Side-Chain Choices in a Minibinder for a Clostridium Acetyltransferase

A surface that mixes aromatic rings with charged groups poses a chemical problem: a binder must cover the nonpolar faces without leaving polar atoms stripped of water and unpaired. Such a site occurs on an acetyltransferase from Clostridium, the target of this 68-residue minibinder. All structures and binding effects described here are computed, and none is measured.

Target sequence (possibly a single domain): MAEIKEGNHKFYIGADEDNIKAVVTYMDSGENNIILDHTFVSPELRGKNIGQQLVKRVVDFARQHNKKIIPQCWFAEEEFVSHKEYEDVWFK

Starting binder sequence: MSIYEIVKIIAEKIKNDKEKRLAFLNLLRSRLKGKDADFLSKSQIELIDEPREFYNAAVAAGRRLENQ

Predicted structure:
């Protein structure tokens, strides 16, 4: 299982923030919300549910910090639609 | 027409042209300031090899540009 690391307004897989193989990024939106605006999974990591794991990591972060998520990336939007358990952090 | 909508139109037109995709992402990255440029590293741009991944990156850059 690939290790997801915490970076500056991101969670990622890679040696460091300058050598990213997969990533999810967010922006602050006021005090209580974050905008999940981008996901990327390199070709070598495809077929391993890495994108799903990255979105879940943002969900866990939001729960931990009492934030809601505004999904503004196509992949994240689909994940939130298909995962009823994410409703507690979904800002609609 | 907003920057975001212009970026979407251009990205859709060029998404199947590998050379133009790379040039466009580098252009968009060059227009982002400070930490907004950090969301899309040069190493990520080099790893983007499919039209859908390109489109997603371009749209995200466009939204950030519009917010500047």
């Amino acid at each position: 299982m690939a290790e997801i690391k915490e970076g500056n307004h991101k969670f990622y897989i890679g040696a460091d923030e300058d050598n990213i193989k997969a990533v999810v990024t967010y922006m602050d939106s006021g005090e209580n919300n974050i905008i999940l605006d981008h996901t990327f999974v390199s070709p070598e990591l495809r077929g391993k549910n890495i994108g799903q794991q990255l979105v879940k990591r943002v969900v866990d972060f939001a729960r931990q910090h009492n934030k809601k998520i505004i999904p503004q990336c196509w992949f994240a939007e689909e994940e939130f639609v298909s995962h009823k358990e994410y409703e507690d952090v979904w800002f609609k | 027409m907003s920057i975001y909508e212009i970026v979407k139109i251009i990205a859709e037109k060029i998404k199947n042209d590998k050379e133009k995709r790379l040039a466009f992402l580098n252009l968009l990255r060059s227009r982002l300031k400070g930490k907004d440029a950090d969301f899309l590293s040069k190493s990520q741009i080099e790893l983007i090899d499919e039209p859908r991944e390109f489109y997603n990156a371009a749209v995200a850059a466009g939204r950030r540009l519009e917010n500047q």

The site consists largely of strands and loops, including the target's Asp37, His38, Phe40 and Arg46. The binder meets it with helices 3 and 4 and neighboring loops. Each candidate makes one change to the reference, the best design so far, which is initially the starting binder.

1. When Glu53Asp is modeled, the complex with the target is greatly stabilized. In binder helix 4, glutamate only grazes the target's Thr39, Phe40 and Arg46, whereas aspartate rests against Phe40. The binder's Leu47 also gains contact with the target's Lys21. A side chain shorter by one methylene keeps the charge and probably lets the surfaces fit more closely. This candidate becomes the reference.

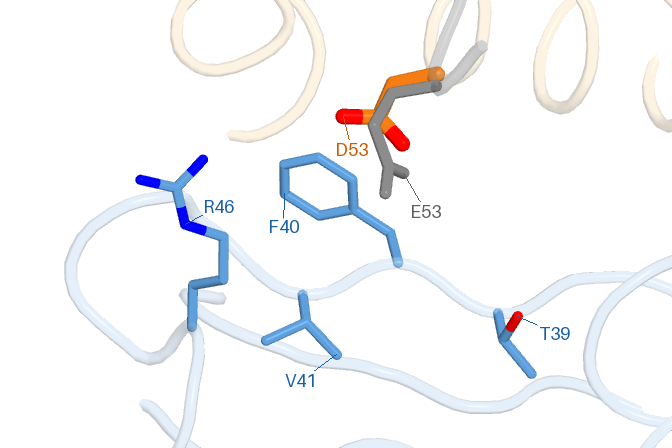
Glu53Asp near the target's Thr39, Phe40, Val41 and Arg46, with the old side chain gray, the new one orange and target residues blue. Here and below, any dashes link polar atoms that lie close in one sampled model; the discussion ignores those that don't recur across predictions.

2. Once Leu47Met is introduced, the predicted interaction weakens sharply. Leucine, in helix 3, lies against the target's Lys21 and Phe40; methionine keeps Phe40 but loses Lys21. The binder's Gln44 also shifts from the target's Phe40 to Ile20. Both side chains are hydrophobic, but branched leucine seems to fill this space better than a flexible, unbranched chain. Leu47 stays.

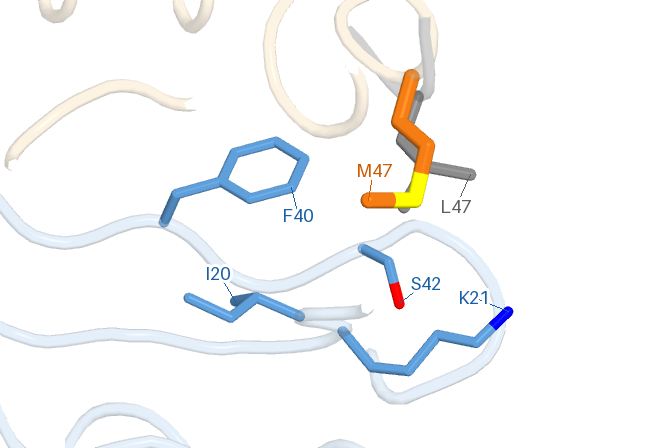
Leu47Met with the target's Ile20, Lys21, Phe40 and Ser42.

3. The candidate carrying Lys35Met is predicted to bind about as well as the reference. This loop lysine scarcely reaches the target's Asn8 and His9, while methionine settles against both. Added contact at the rim of the site evidently need not bring an advantage, and the change is not kept.

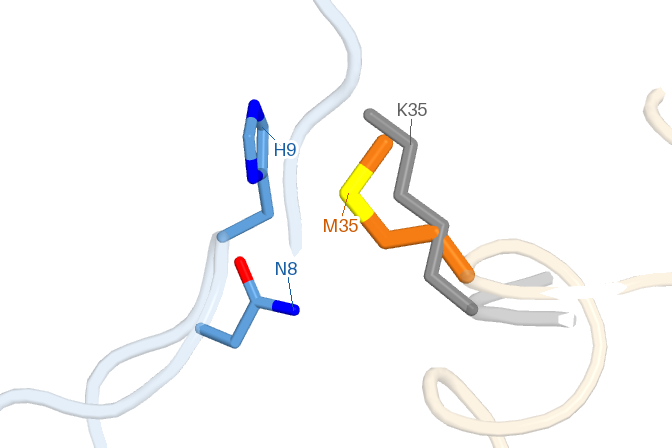
Lys35Met beside the target's Asn8 and His9.

4. When Ala57Phe is modeled, the complex is severely destabilized. Alanine, in helix 4, just brushes the target's His38. With phenylalanine, no reliable binding arrangement emerges, so its contacts cannot be described. The likely explanation is that the gap accommodates a methyl group but not a ring. Ala57 is retained.

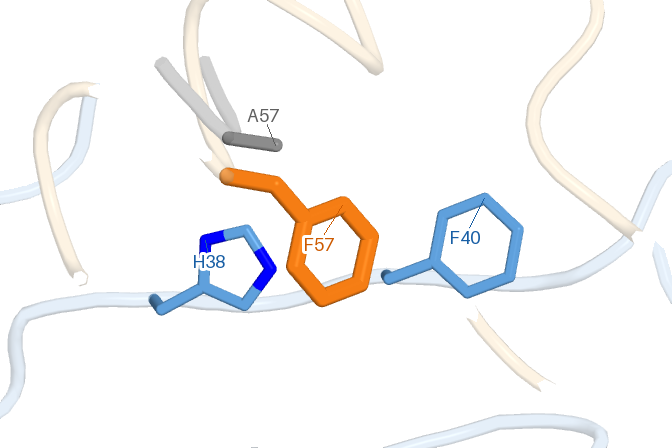
Ala57Phe near the target's His38 and Phe40.

5. Once Gln44Glu is introduced, the predicted interaction strengthens. Glutamine, in helix 3, hydrogen bonds to the target's His38 and touches Phe40. Glutamate does the same and also lies closely against His38, perhaps because a carboxylate is a stronger acceptor for the imidazole. Elsewhere, the backbone of binder Asp38 gains a hydrogen bond to the target's Lys10, and binder Ser43 and Glu50 close against the target's Asn19 and Arg46, respectively. This candidate, carrying Asp53 and Glu44, becomes the reference.

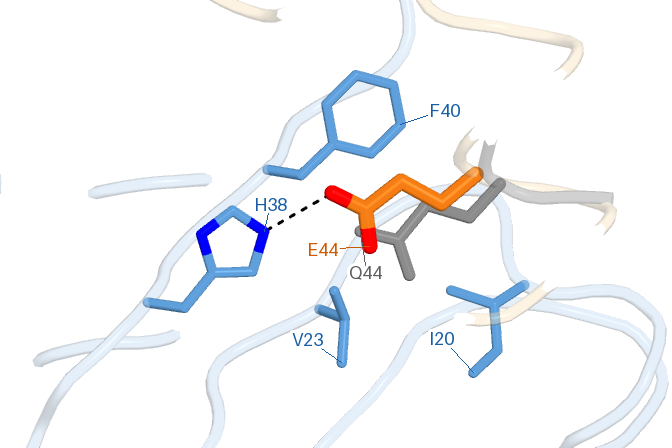
Gln44Glu among the target's Ile20, Val23, His38 and Phe40.

6. The candidate with Phe39Met matches the reference in predicted binding. Either side chain extends from this binder loop to cover the target's Thr25 and His38. A flexible nonpolar chain can apparently stand in for the aromatic ring, but without a gain, Phe39 remains.

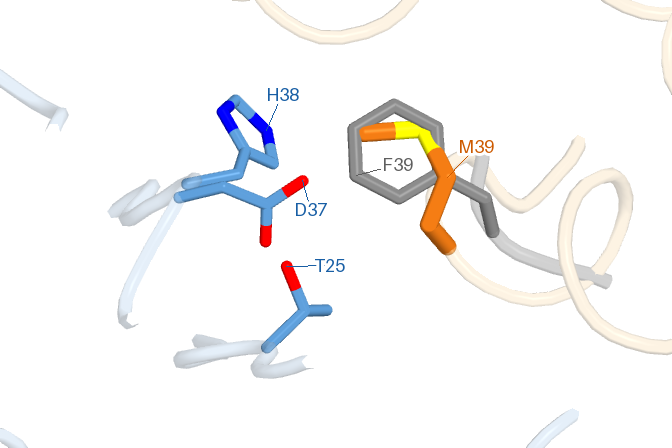
Phe39Met beside the target's Thr25, Asp37 and His38.

7. When Phe39Leu is modeled, the stability of the complex is essentially unaffected. Leucine keeps phenylalanine's contact with the target's His38 but does not reach Thr25, and the backbone hydrogen bond from binder Asp38 to the target's Lys10 disappears. Both interactions therefore seem dispensable here. The reference is unchanged.

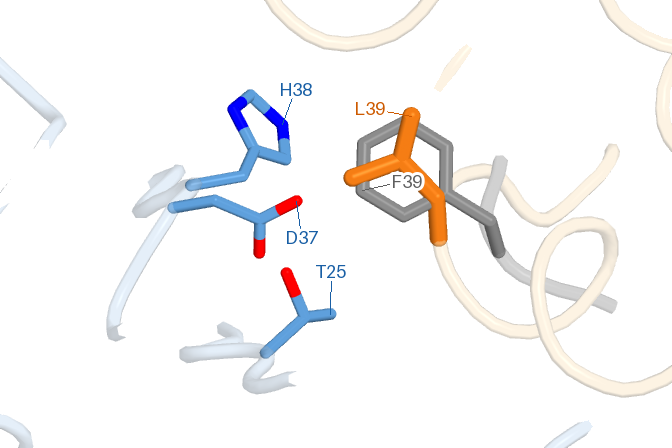
Phe39Leu with the target's Thr25, Asp37 and His38.

8. Once Phe39Tyr is introduced, the modeled interaction becomes much weaker. Tyrosine meets the target's Thr25 and His38 just as phenylalanine does, so the contacts do not explain the loss. Since nonpolar methionine and leucine are tolerated, the added hydroxyl may be crowded or shielded from water without a partner. The change is discarded.

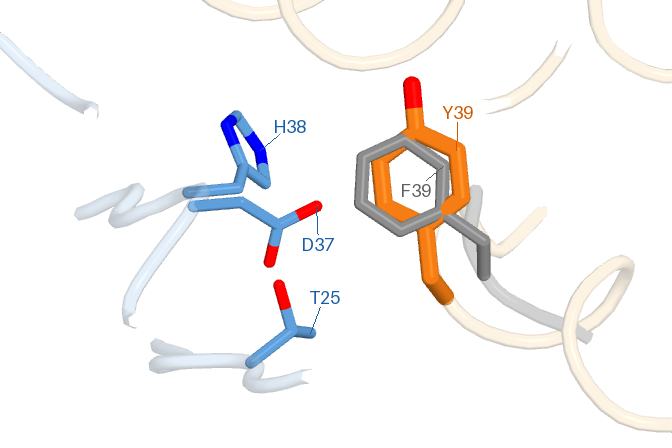
Phe39Tyr next to the target's Thr25, Asp37 and His38.

9. With Glu50Asp, the binder is expected to perform about as well as the reference. The shorter loop residue keeps the salt bridge to the target's Arg46 but no longer lies along that side chain. The neighboring binder residue, Asp49, loses its own bridge to Arg46 and its contact with the target's Pro43. This charged patch appears to tolerate rearrangement. Glu50 stays.

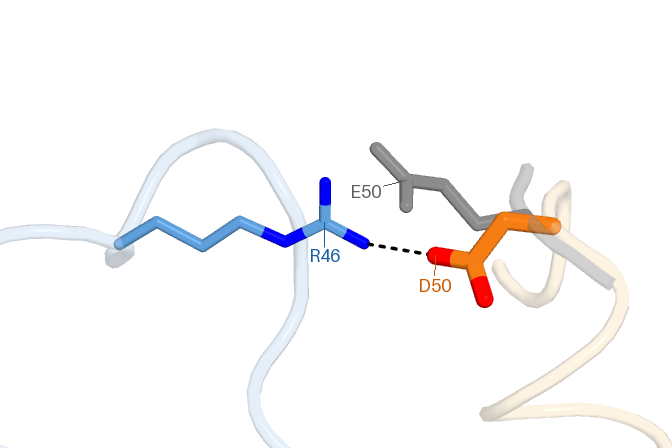
Glu50Asp and the target's Arg46.

10. When Glu44Met is modeled, the complex is strongly destabilized. Glutamate hydrogen bonds to the target's His38 and nestles against His38 and Phe40, whereas the methionine candidate cannot be placed on the target with confidence. Methionine has similar reach but is a poor hydrogen-bond partner, which suggests that the polar end shared by glutamine and glutamate matters. Glu44 is kept.

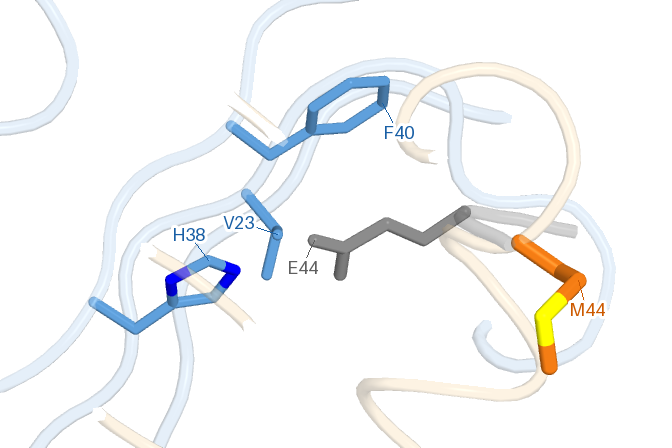
Glu44Met, superimposed on the earlier design's pose, with the target's Val23, His38 and Phe40.

11. Once Leu47Phe is introduced, the predicted interaction weakens. In the present reference, leucine touches the target's Lys21, Phe40 and Ser42, and phenylalanine has the same neighbors, so no lost contact accounts for the result. Together with the methionine candidate, this suggests that leucine's shape matters beyond its hydrophobicity. Leu47 remains.

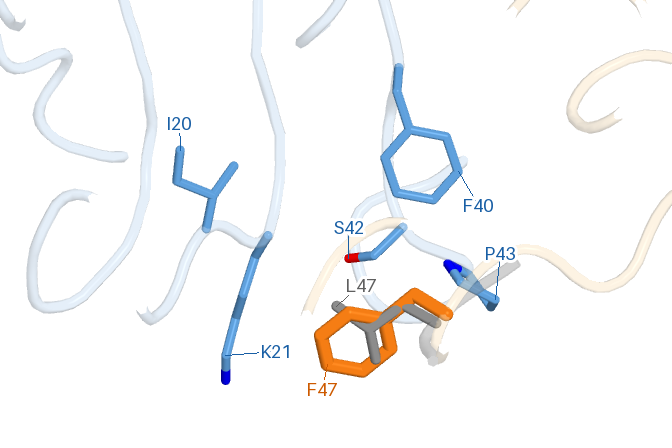
Leu47Phe among the target's Ile20, Lys21, Phe40, Ser42 and Pro43.

12. The candidate carrying Asp49Gly falls far below the reference in predicted binding. This loop aspartate rests on the target's Pro43 and forms a salt bridge with Arg46; glycine makes no lasting contact. Binder Glu50 also fits less closely against Arg46, although binder Arg64 gains a hydrogen bond to the backbone of the target's Tyr26. Glycine may make the loop between helices 3 and 4 too flexible. It is not adopted.

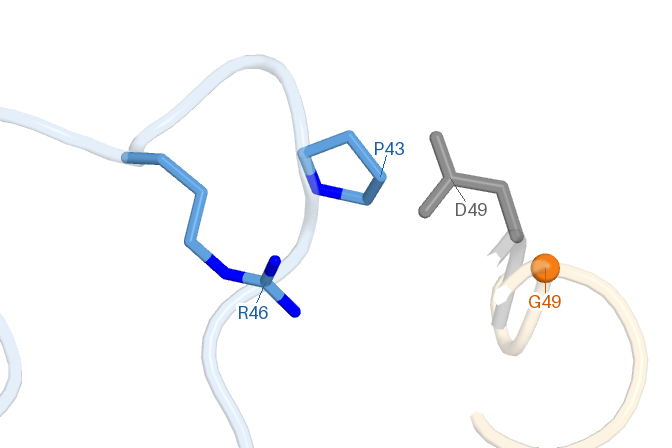
Asp49Gly near the target's Pro43 and Arg46.

13. When Arg64Lys is modeled, the complex loses much of its stability. Both residues reach from helix 4 to lie against the target's Met27 and form a salt bridge with Asp37. The bond between binder Asp38 and the target's Lys10 is lost, but Phe39Leu loses it without penalty, so the contacts offer little explanation. Arginine's flat guanidinium group may engage the carboxylate better than lysine's amine. Arg64 stays.

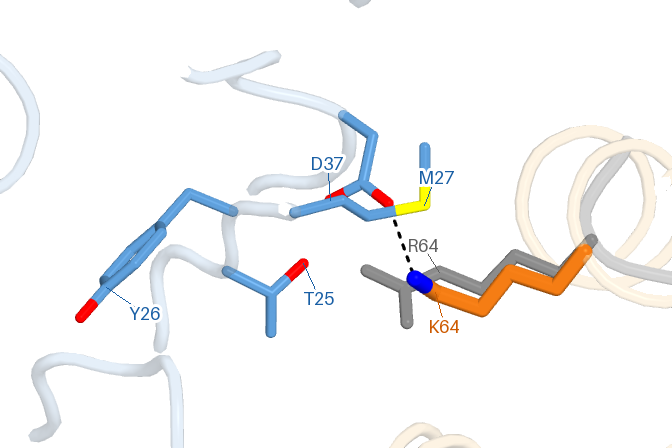
Arg64Lys with the target's Thr25, Tyr26, Met27 and Asp37.

14. Once Glu50Gln is introduced, the predicted interaction persists almost unaltered. Glutamine still lies along the target's Arg46 but, being neutral, gives up the salt bridge. An ion pair exposed to water often contributes little, which may be the case here. The reference keeps glutamate.

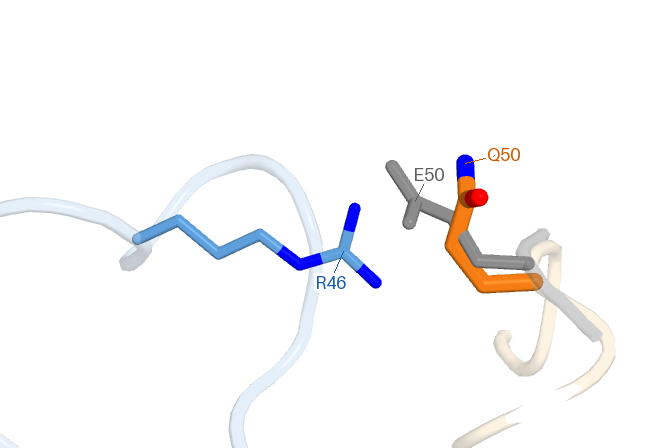
Glu50Gln beside the target's Arg46.

15. The candidate with Asp49Thr roughly equals the reference in predicted binding. Threonine only skims the target's Pro43 and lacks aspartate's bridge to Arg46. Binder Glu50 also loses its hold on Arg46, and binder Glu44 sits less snugly against the target's His38. Since these losses are tolerated, the glycine penalty more plausibly reflects loop conformation than missing charge. Asp49 is retained.

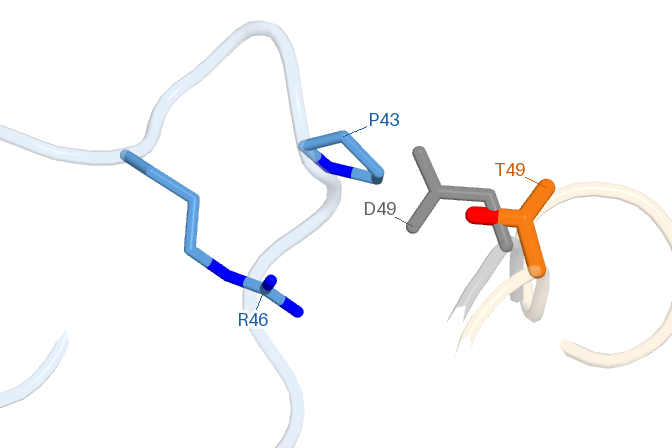
Asp49Thr with the target's Pro43 and Arg46.

16. When Arg64Trp is modeled, the complex is heavily destabilized. Arginine's contacts with the target's Met27 and Asp37 give way to a model with no dependable binding mode. The bulky, uncharged indole cannot form the salt bridge and may not fit the space. The change is set aside.

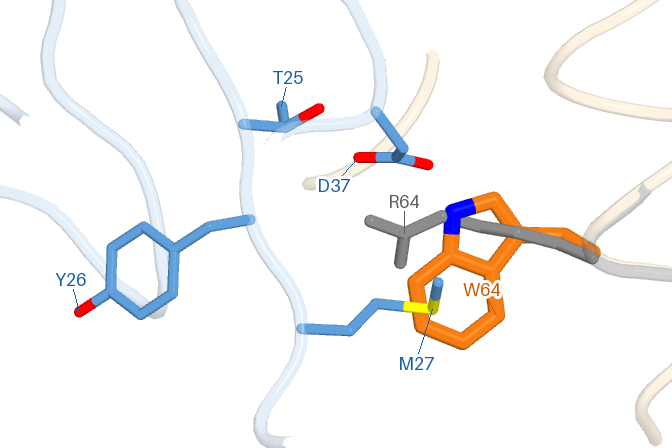
Arg64Trp, overlaid on the earlier design's pose, near the target's Thr25, Tyr26, Met27 and Asp37.

17. Once Arg64His is introduced, the predicted interaction weakens greatly. Histidine still touches the target's Met27, but a hydrogen bond to Asp37 replaces the salt bridge. Histidine is short and mostly neutral, yet charged lysine also fares poorly, so the position probably needs arginine's combination of reach, charge and geometry. Arg64 remains.

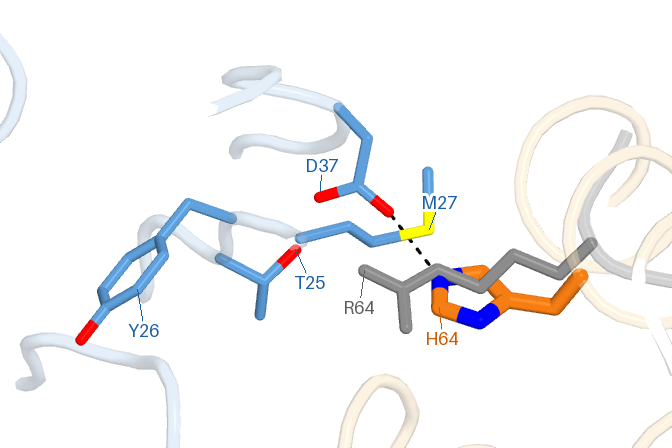
Arg64His beside the target's Thr25, Tyr26, Met27 and Asp37.

The best design overall is candidate 5, which combines Glu53Asp and Gln44Glu. It is predicted to bind far better than the starting binder, and its interface is modeled with confidence.

Final binder sequence: MSIYEIVKIIAEKIKNDKEKRLAFLNLLRSRLKGKDADFLSKSEIELIDEPRDFYNAAVAAGRRLENQ

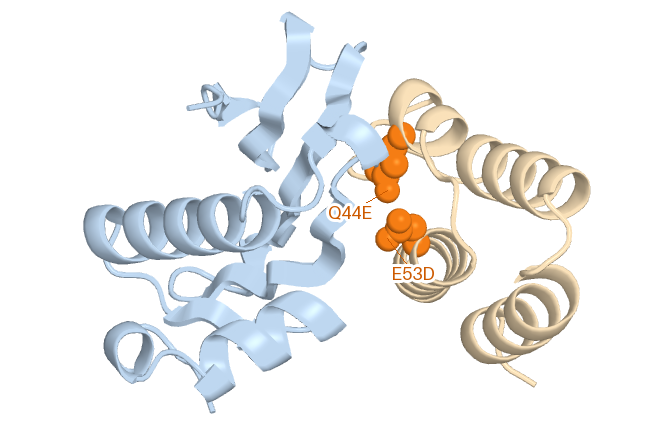
The final complex, with the target pale blue, the binder pale orange and the side chains that differ from the start as orange spheres.

The predictions favor a close fit around the target's His38 and Phe40. Binder position 44 is best served by glutamate, which hydrogen bonds to His38, and position 47 by leucine, against Lys21, Phe40 and Ser42. Position 53 prefers aspartate to glutamate; in the final model it touches Phe40 and forms a salt bridge with Arg46. Position 39 accepts nonpolar phenylalanine, methionine or leucine beside His38. Farther out, the target's Met27 and Asp37 call for arginine at binder position 64.

The models are more permissive at binder positions 35, 49 and 50, where individual charges appear dispensable. They disfavor tyrosine at 39, methionine at 44, methionine or phenylalanine at 47, glycine at 49, phenylalanine in place of the small Ala57, and lysine, histidine or tryptophan at 64.